Substitutions in an antibody Fv modelled against NAD(P)H-quinone oxidoreductase subunit I

A lone tryptophan lies in a loop of the target, chloroplastic NAD(P)H-quinone oxidoreductase subunit I from Eubacteriales, at a site that also presents two arginines and several hydrophobic side chains. All structures and effects described here came from computational prediction, and none was measured.

Target sequence: MVRVTENTQVIVNHDWCKKCGVCIAFCPKKVLESDELGRVVVARPEECIACRICERLCPDFAINIEVSKDE

Starting Fv: VH: QVQLVQSGAEVKKPGSSVKVSCKASGGTFSNQVFHWVRQAPGQGLEYLGYIISYFGFTNYNEKFKGRVTITADKSTSTAYMELSSLRSEDTAVYYCARESDDPAEYGMGYWGQGTMVTVSS VL: DVVMTQSPLSLPVTLGQPASISCRSSQSVLNPYRQQYLYWFQQRPGQSPRRLIYKVSNRDSGVPDRFSGSGSGTDFTLKISRVEAEDVGVYYCMQELGTSFTFGQGTKLEIK

Computed backbone of the complex, before any changes:
Amino acid sequence: MVRVTENTQVIVNHDWCKKCGVCIAFCPKKVLESDELGRVVVARPEECIACRICERLCPDFAINIEVSKDE
Amino acid sequence: QVQLVQSGAEVKKPGSSVKVSCKASGGTFSNQVFHWVRQAPGQGLEYLGYIISYFGFTNYNEKFKGRVTITADKSTSTAYMELSSLRSEDTAVYYCARESDDPAEYGMGYWGQGTMVTVSS
Amino acid sequence: DVVMTQSPLSLPVTLGQPASISCRSSQSVLNPYRQQYLYWFQQRPGQSPRRLIYKVSNRDSGVPDRFSGSGSGTDFTLKISRVEAEDVGVYYCMQELGTSFTFGQGTKLEIK
Repeated sequence: MVRVTENTQVIVNHDWCKKCGVCIAFCPKKVLESDELGRVVVARPEECIACRICERLCPDFAINIEVSKDE
Repeated sequence: QVQLVQSGAEVKKPGSSVKVSCKASGGTFSNQVFHWVRQAPGQGLEYLGYIISYFGFTNYNEKFKGRVTITADKSTSTAYMELSSLRSEDTAVYYCARESDDPAEYGMGYWGQGTMVTVSS
Repeated sequence: DVVMTQSPLSLPVTLGQPASISCRSSQSVLNPYRQQYLYWFQQRPGQSPRRLIYKVSNRDSGVPDRFSGSGSGTDFTLKISRVEAEDVGVYYCMQELGTSFTFGQGTKLEIK
């Protein structure tokens, strides 16, 4: 797989996040963690492979993956 | 690169079930999302659902909820679609499709050859 | 719940001339992050579908530059600048929004 991490942004909306932890649990590269308030945070953005699993599992659209092909 | 090979054509009686397989070769572990789409003779494409094979997470088109079951074996990179209580209107070519390897391009980038399922008495 | 409506459903075109296919959605395909997962597929006679365009306007690798996509919100267009004999087939738009995946009815392109 071609890795495109320098063109990848992991976007979290804390106002929409219900703190369910599903995106954290299912991230294959452990990009996401919870903070002390239970909010999802992007702990290791450089490890993201842009698989969109977190985006697809979040029913509230609280997390989104934005990928650009412009390098 | 990624190839999707589906199981062979099937002839089924009304009321029975069919299970179609789709084996992927190539690609990465994190991109194993399999979609299922069907096409009745002379008709357009109709979406059935997907599975995220690594986690077993499924999502189905509401029209087919209760009759369609999508499963996967992540160790063999194979997805399965089972349709129960078959009727003549279920006669169609059933396609599997997989997400692209390039995450910027995802959304059914690879397609299987199709499996003809004929429901007749 | 999103309905995708294509027009025309049948499109006879003279070789070398342009063709234009419209796709209209029953509601905006913009997600909350202003992304539009709108795709175009080509199905040649007797073949599996092939993706041509992803995210409204991006051509897949190996797709000729005579194919282009455009649009926003509810109205989308696939254009072929100069139709070739190999372009014969059925063209489908598809949207992805949340858990909803919906194809248009298809547009059959024919050489007249």

Residues are numbered sequentially along each chain, without an antibody numbering scheme.

(1) Heavy-chain Ser30Phe + Pro103Glu replaced a CDR-H1 serine that grazed target Ile49 and Cys51 and a CDR-H3 proline resting on target Val4 and Ala50. Relative to the starting Fv, the pair weakened the predicted association and was dropped. The mutant could not be placed reliably, so no contacts explained the loss.

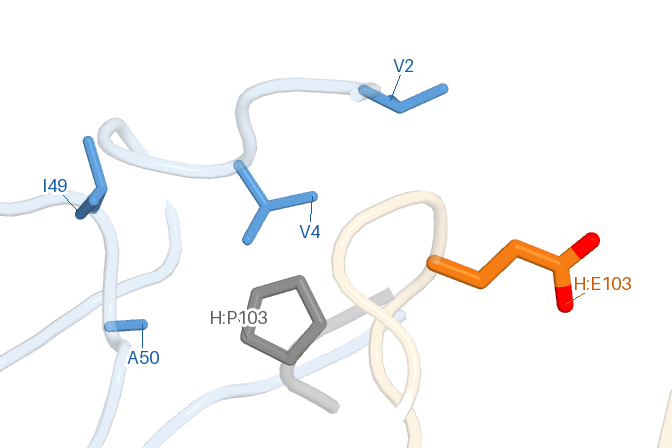
Heavy-chain Pro103Glu, overlaid on the earlier pose near target Val4 and Ala50, with the old side chain gray, the new orange and target residues blue. These views use one predicted model apiece and draw its polar contacts as dashes; the description keeps to bonds found in a majority of the models.

(2) Heavy-chain Thr28Val + light-chain Pro32Met changed a CDR-H1 threonine without stable contacts and a CDR-L1 proline lying against target Trp16 and Phe61. According to the structural model, binding decreased, and neither substitution was kept. The binding geometry was uncertain, but the rigid proline may have helped shape its loop against those aromatic rings.

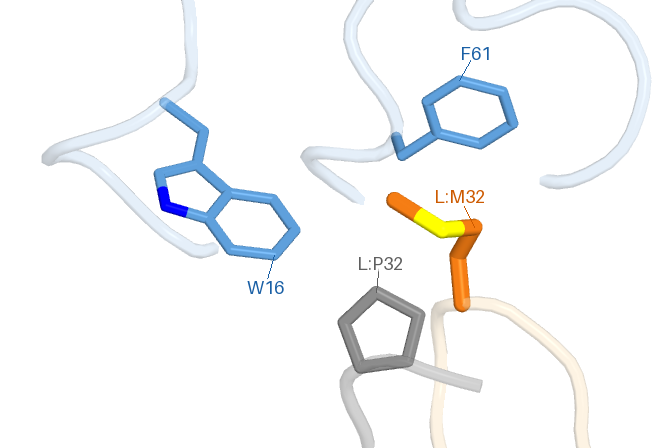
Light-chain Pro32Met beside target Trp16 and Phe61.

(3) Heavy-chain Phe55Tyr + light-chain Tyr37Lys altered a CDR-H2 contact with target Phe26 and Ile53 and a CDR-L1 contact with target Arg52. Following these substitutions, the Fv was predicted to bind about as strongly as before, and the current lead stood. The new tyrosine kept the packing and hydrogen-bonded to the target Phe26 backbone. The lysine formed a salt bridge with target Glu55 but lay near target Arg56, so attraction and repulsion may have cancelled.

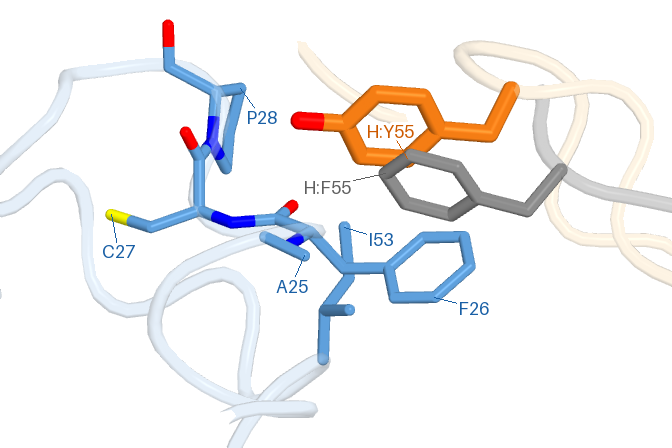
Heavy-chain Phe55Tyr with target Phe26 and Ile53.

(4) Heavy-chain Glu99Ala + Tyr106Thr, both in CDR-H3, replaced a glutamate salt-bridged to target Arg56 and a ring lying against target Arg52. Relative to the current lead, the modelled association weakened greatly, and the mutant was discarded. No dependable arrangement emerged; loss of the charge pair was a plausible cause, although it was not isolated.

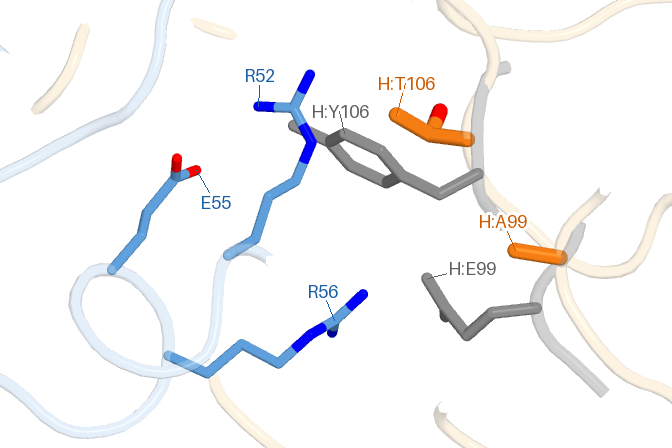
Heavy-chain Glu99Ala + Tyr106Thr with target Arg52, Glu55 and Arg56.

(5) Heavy-chain Glu99Tyr + light-chain Gln35Trp exchanged the same glutamate and a CDR-L1 glutamine hydrogen-bonded to target Asn64 and the Ile65 backbone. The model indicated a large decrease in binding, and the pair was rejected. Placement was again uncertain. Both mutants lacking the glutamate fared badly, suggesting that its charge mattered, though the bulky tryptophan could also have contributed.

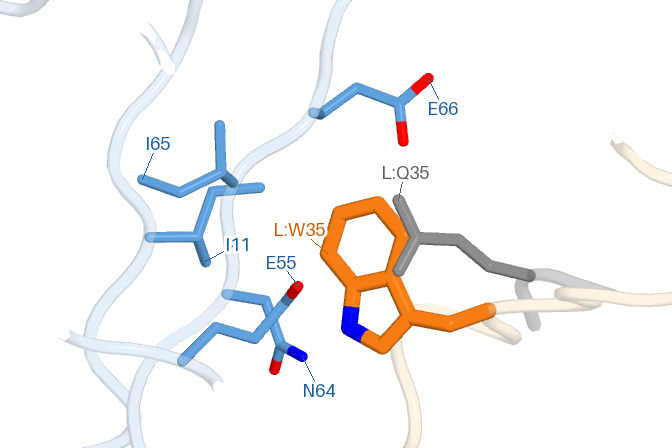
Light-chain Gln35Trp near target Asn64 and Ile65.

(6) Heavy-chain Val33Asn + light-chain Lys55Ile changed CDR-H1 and CDR-L2 residues that only brushed target Arg56 and Val67, respectively. Afterwards, predicted binding was about as strong as before, and neither was retained. The asparagine remained marginal, the isoleucine made no lasting contact, and the Fv shifted so that light-chain Val29 took over from Pro32 against target Trp16 and Phe61. Both substituted positions appeared peripheral.

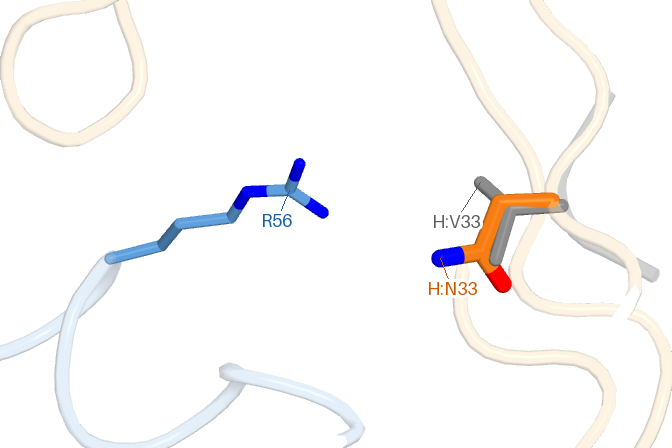
Heavy-chain Val33Asn near target Arg56, with the earlier Fv overlaid on the new pose.

(7) Heavy-chain Tyr106Phe + light-chain Tyr37Ile replaced two tyrosines that lay against target Arg52. Relative to the current lead, which was retained, the computed association hardly changed. The phenylalanine preserved its contact, suggesting that the hydroxyl was dispensable here, while the isoleucine merely skimmed target Glu55. New packing between heavy-chain Tyr50 and target Arg56 may have offset lost polar contacts, including the salt bridge from light-chain Glu96 to target Arg52.

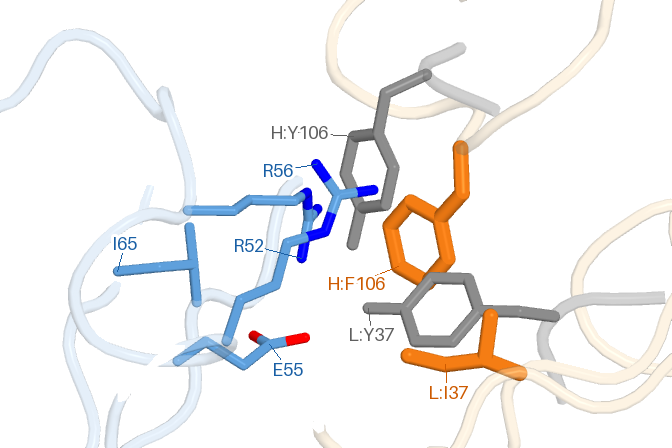
Heavy-chain Tyr106Phe + light-chain Tyr37Ile around target Arg52 and Glu55.

(8) Heavy-chain Asp102Val + light-chain Tyr33Phe changed a CDR-H3 aspartate paired with target Lys69 and a CDR-L1 tyrosine that contacted target Ile11, Trp16, Phe61 and Asn64 and hydrogen-bonded to the Phe61 backbone. In the model, binding was essentially unaffected, and the pair was not adopted. The valine had no stable partner, while the phenylalanine traded target Phe61 for Ala62 and Ile63. The lost salt bridge and hydrogen bond therefore seemed replaceable.

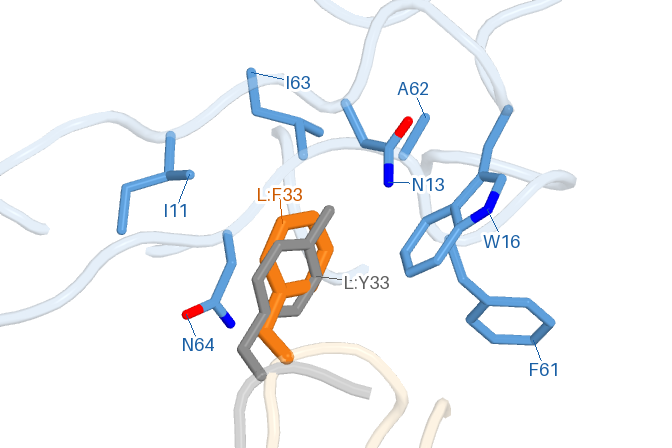
Light-chain Tyr33Phe among target Ile11, Trp16, Phe61 and Asn64.

(9) Heavy-chain Pro103Lys + light-chain Thr99Asn replaced the proline on target Val4 and Ala50 and a CDR-L3 threonine lacking a regular partner. Following these substitutions, the Fv was predicted to bind far more strongly and became the current lead. The asparagine settled against target Arg56, the lysine made no persistent contact, and light-chain Tyr37 gained a hydrogen bond to target Arg52. Fuller engagement of the arginines or a less constrained CDR-H3 could have been responsible.

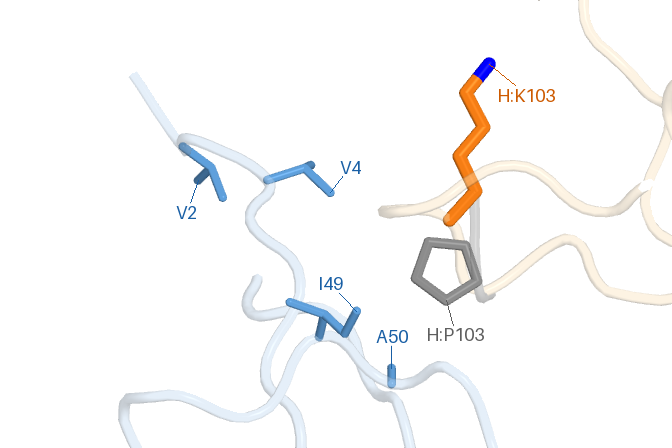
Heavy-chain Pro103Lys near target Val4 and Ala50.

(10) Heavy-chain Phe55Val + Tyr106Gly removed one ring from target Phe26 and Pro28 and another from target Arg52. Compared with the current lead, the predicted association was about the same, and neither substitution was carried forward. The valine still reached target Phe26, but the glycine scarcely met Arg52. Compensation may have come from heavy-chain Tyr54 and Lys103, which now touched target Pro28 and Ala50, respectively.

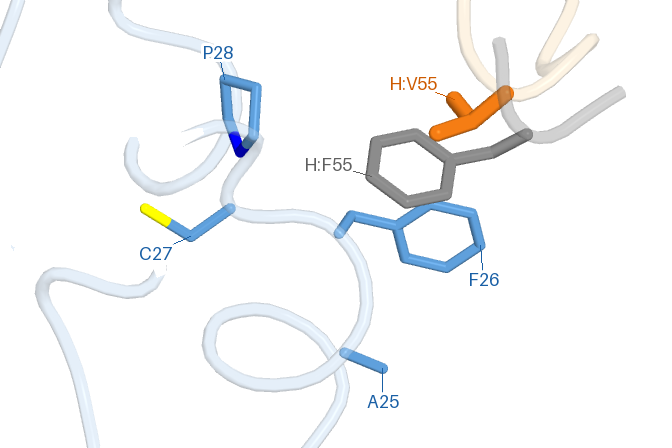
Heavy-chain Phe55Val beside target Phe26 and Pro28.

(11) Heavy-chain Ala104Gly + light-chain Tyr37Leu changed a CDR-H3 alanine on target Val67 and the tyrosine now hydrogen-bonded to target Arg52. According to the model, binding fell sharply, and the mutant was discarded. Neither new residue held a contact, and the Fv shifted. Replacements of this tyrosine had been tolerated before the hydrogen bond formed, so the loss may have reflected its new role, or added loop flexibility from glycine.

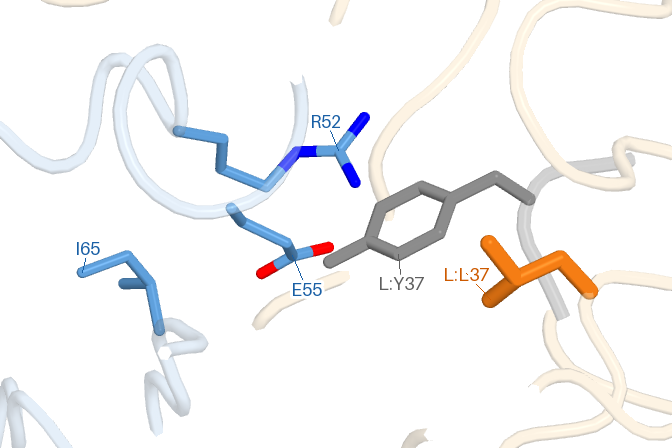
Light-chain Tyr37Leu with target Arg52, Glu55 and Ile65.

(12) Light-chain Tyr33Pro + Gln35Asn replaced the ring on target Trp16, Phe61 and Asn64 and the amide bonded to target Asn64 and Ile65. With both substitutions, the Fv was expected to bind about as strongly as before, leaving the current lead in place. In a shifted pose, the proline contacted target Phe61, and the asparagine hydrogen-bonded to target Glu55, Glu66 and the Ile65 backbone. These bonds may have balanced the reduced packing.

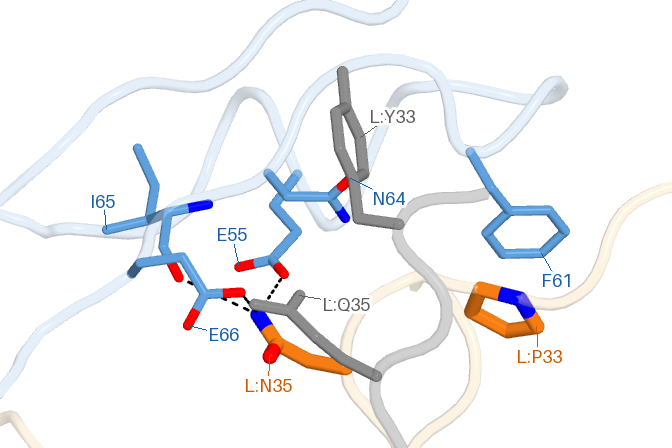
Light-chain Tyr33Pro + Gln35Asn near target Glu55, Phe61 and Glu66, with the earlier Fv overlaid on the new pose.

(13) Heavy-chain Asn31Tyr + Tyr54Phe altered a CDR-H1 asparagine touching target Cys51 and a CDR-H2 tyrosine without a consistent contact. Relative to the current lead, the pair strengthened the predicted association and was carried forward. The new tyrosine lay against target Pro28 and Ile49, whereas the phenylalanine remained unengaged. Coverage of that hydrophobic patch was the likelier explanation, although neither substitution was tested alone.

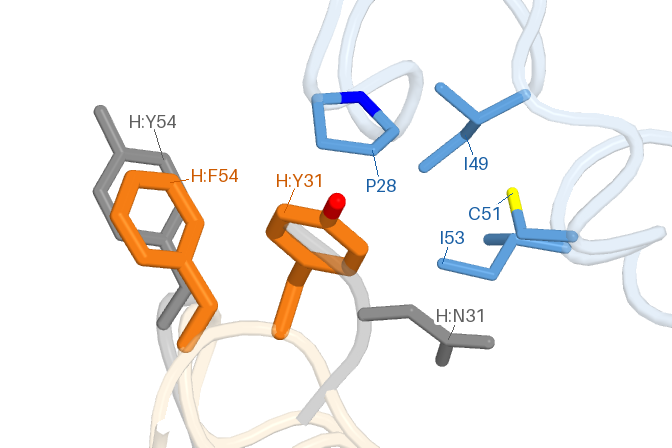
Heavy-chain Asn31Tyr + Tyr54Phe with target Pro28, Ile49 and Cys51.

(14) Heavy-chain Tyr106Ile + light-chain Asn99Thr replaced a tyrosine that by now spanned target Ala50, Cys51 and Arg52, hydrogen-bonding to the Ala50 backbone, and reverted the asparagine on target Arg56. The model showed decreased binding, and the pair was dropped. The isoleucine held no contact, and the threonine only grazed target Arg56. Because glycine had been tolerated at heavy-chain position 106, the loss probably involved the reversion or the tyrosine's recently acquired contacts.

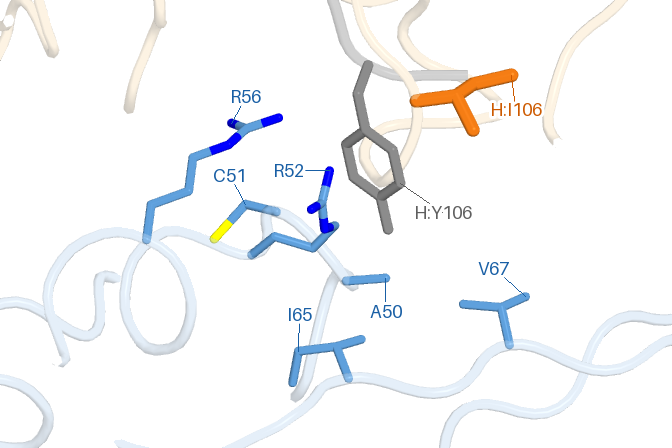
Heavy-chain Tyr106Ile beside target Ala50, Cys51 and Arg52.

(15) Light-chain Asn99Asp + Ser100Arg changed the asparagine on target Arg56 and its unengaged CDR-L3 neighbor. Following these substitutions, the Fv was predicted to bind more strongly and became the current lead. The aspartate stayed against target Arg56, while the new arginine found no stable partner. Heavy-chain Phe54 and light-chain Leu97 gained contacts with target Pro28 and Phe61, respectively. Negative charge beside target Arg56 may have helped, although the aspartate showed no salt bridge.

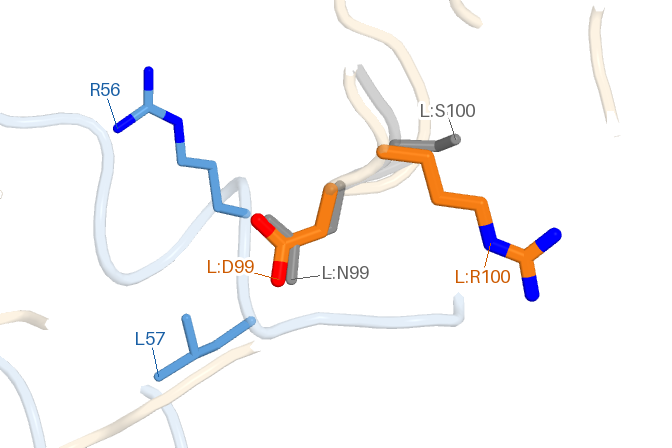
Light-chain Asn99Asp + Ser100Arg near target Arg56 and Leu57.

The best design was mutant 15, carrying heavy-chain Asn31Tyr + Tyr54Phe + Pro103Lys and light-chain Thr99Asp + Ser100Arg. Its interface was modelled with confidence, and its predicted binding far exceeded that of the starting Fv.

Final Fv: VH: QVQLVQSGAEVKKPGSSVKVSCKASGGTFSYQVFHWVRQAPGQGLEYLGYIISFFGFTNYNEKFKGRVTITADKSTSTAYMELSSLRSEDTAVYYCARESDDKAEYGMGYWGQGTMVTVSS VL: DVVMTQSPLSLPVTLGQPASISCRSSQSVLNPYRQQYLYWFQQRPGQSPRRLIYKVSNRDSGVPDRFSGSGSGTDFTLKISRVEAEDVGVYYCMQELGDRFTFGQGTKLEIK

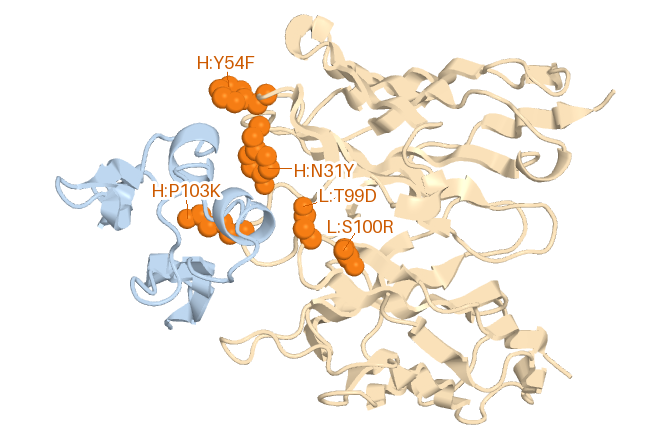
The final complex, with the target pale blue, the Fv pale orange and side chains differing from the start as orange spheres.

Overall, the predictions favored acidic and aromatic side chains around target Arg52 and Arg56. Heavy-chain Glu99 and light-chain Glu96 supplied salt bridges, asparagine or aspartate suited light-chain position 99, and heavy-chain Tyr106 and light-chain Tyr37 combined packing with hydrogen bonds. They also favored aromatic residues at heavy-chain positions 31, 54, 55 and 57 over target Phe26, Pro28, Ile49 and Leu57, although one mutant tolerated valine at position 55. Light-chain Pro32 and Tyr33 covered target Trp16 and Phe61, with latitude at position 33, and an amide at light-chain position 35 reached the target Ile65 backbone.

The changes to avoid, all inferred from paired substitutions, were removal of heavy-chain Glu99, larger side chains at light-chain positions 32 and 35, heavy-chain Ser30Phe + Pro103Glu, glycine at heavy-chain position 104, and loss of either tyrosine beside target Arg52 once it had formed a hydrogen bond.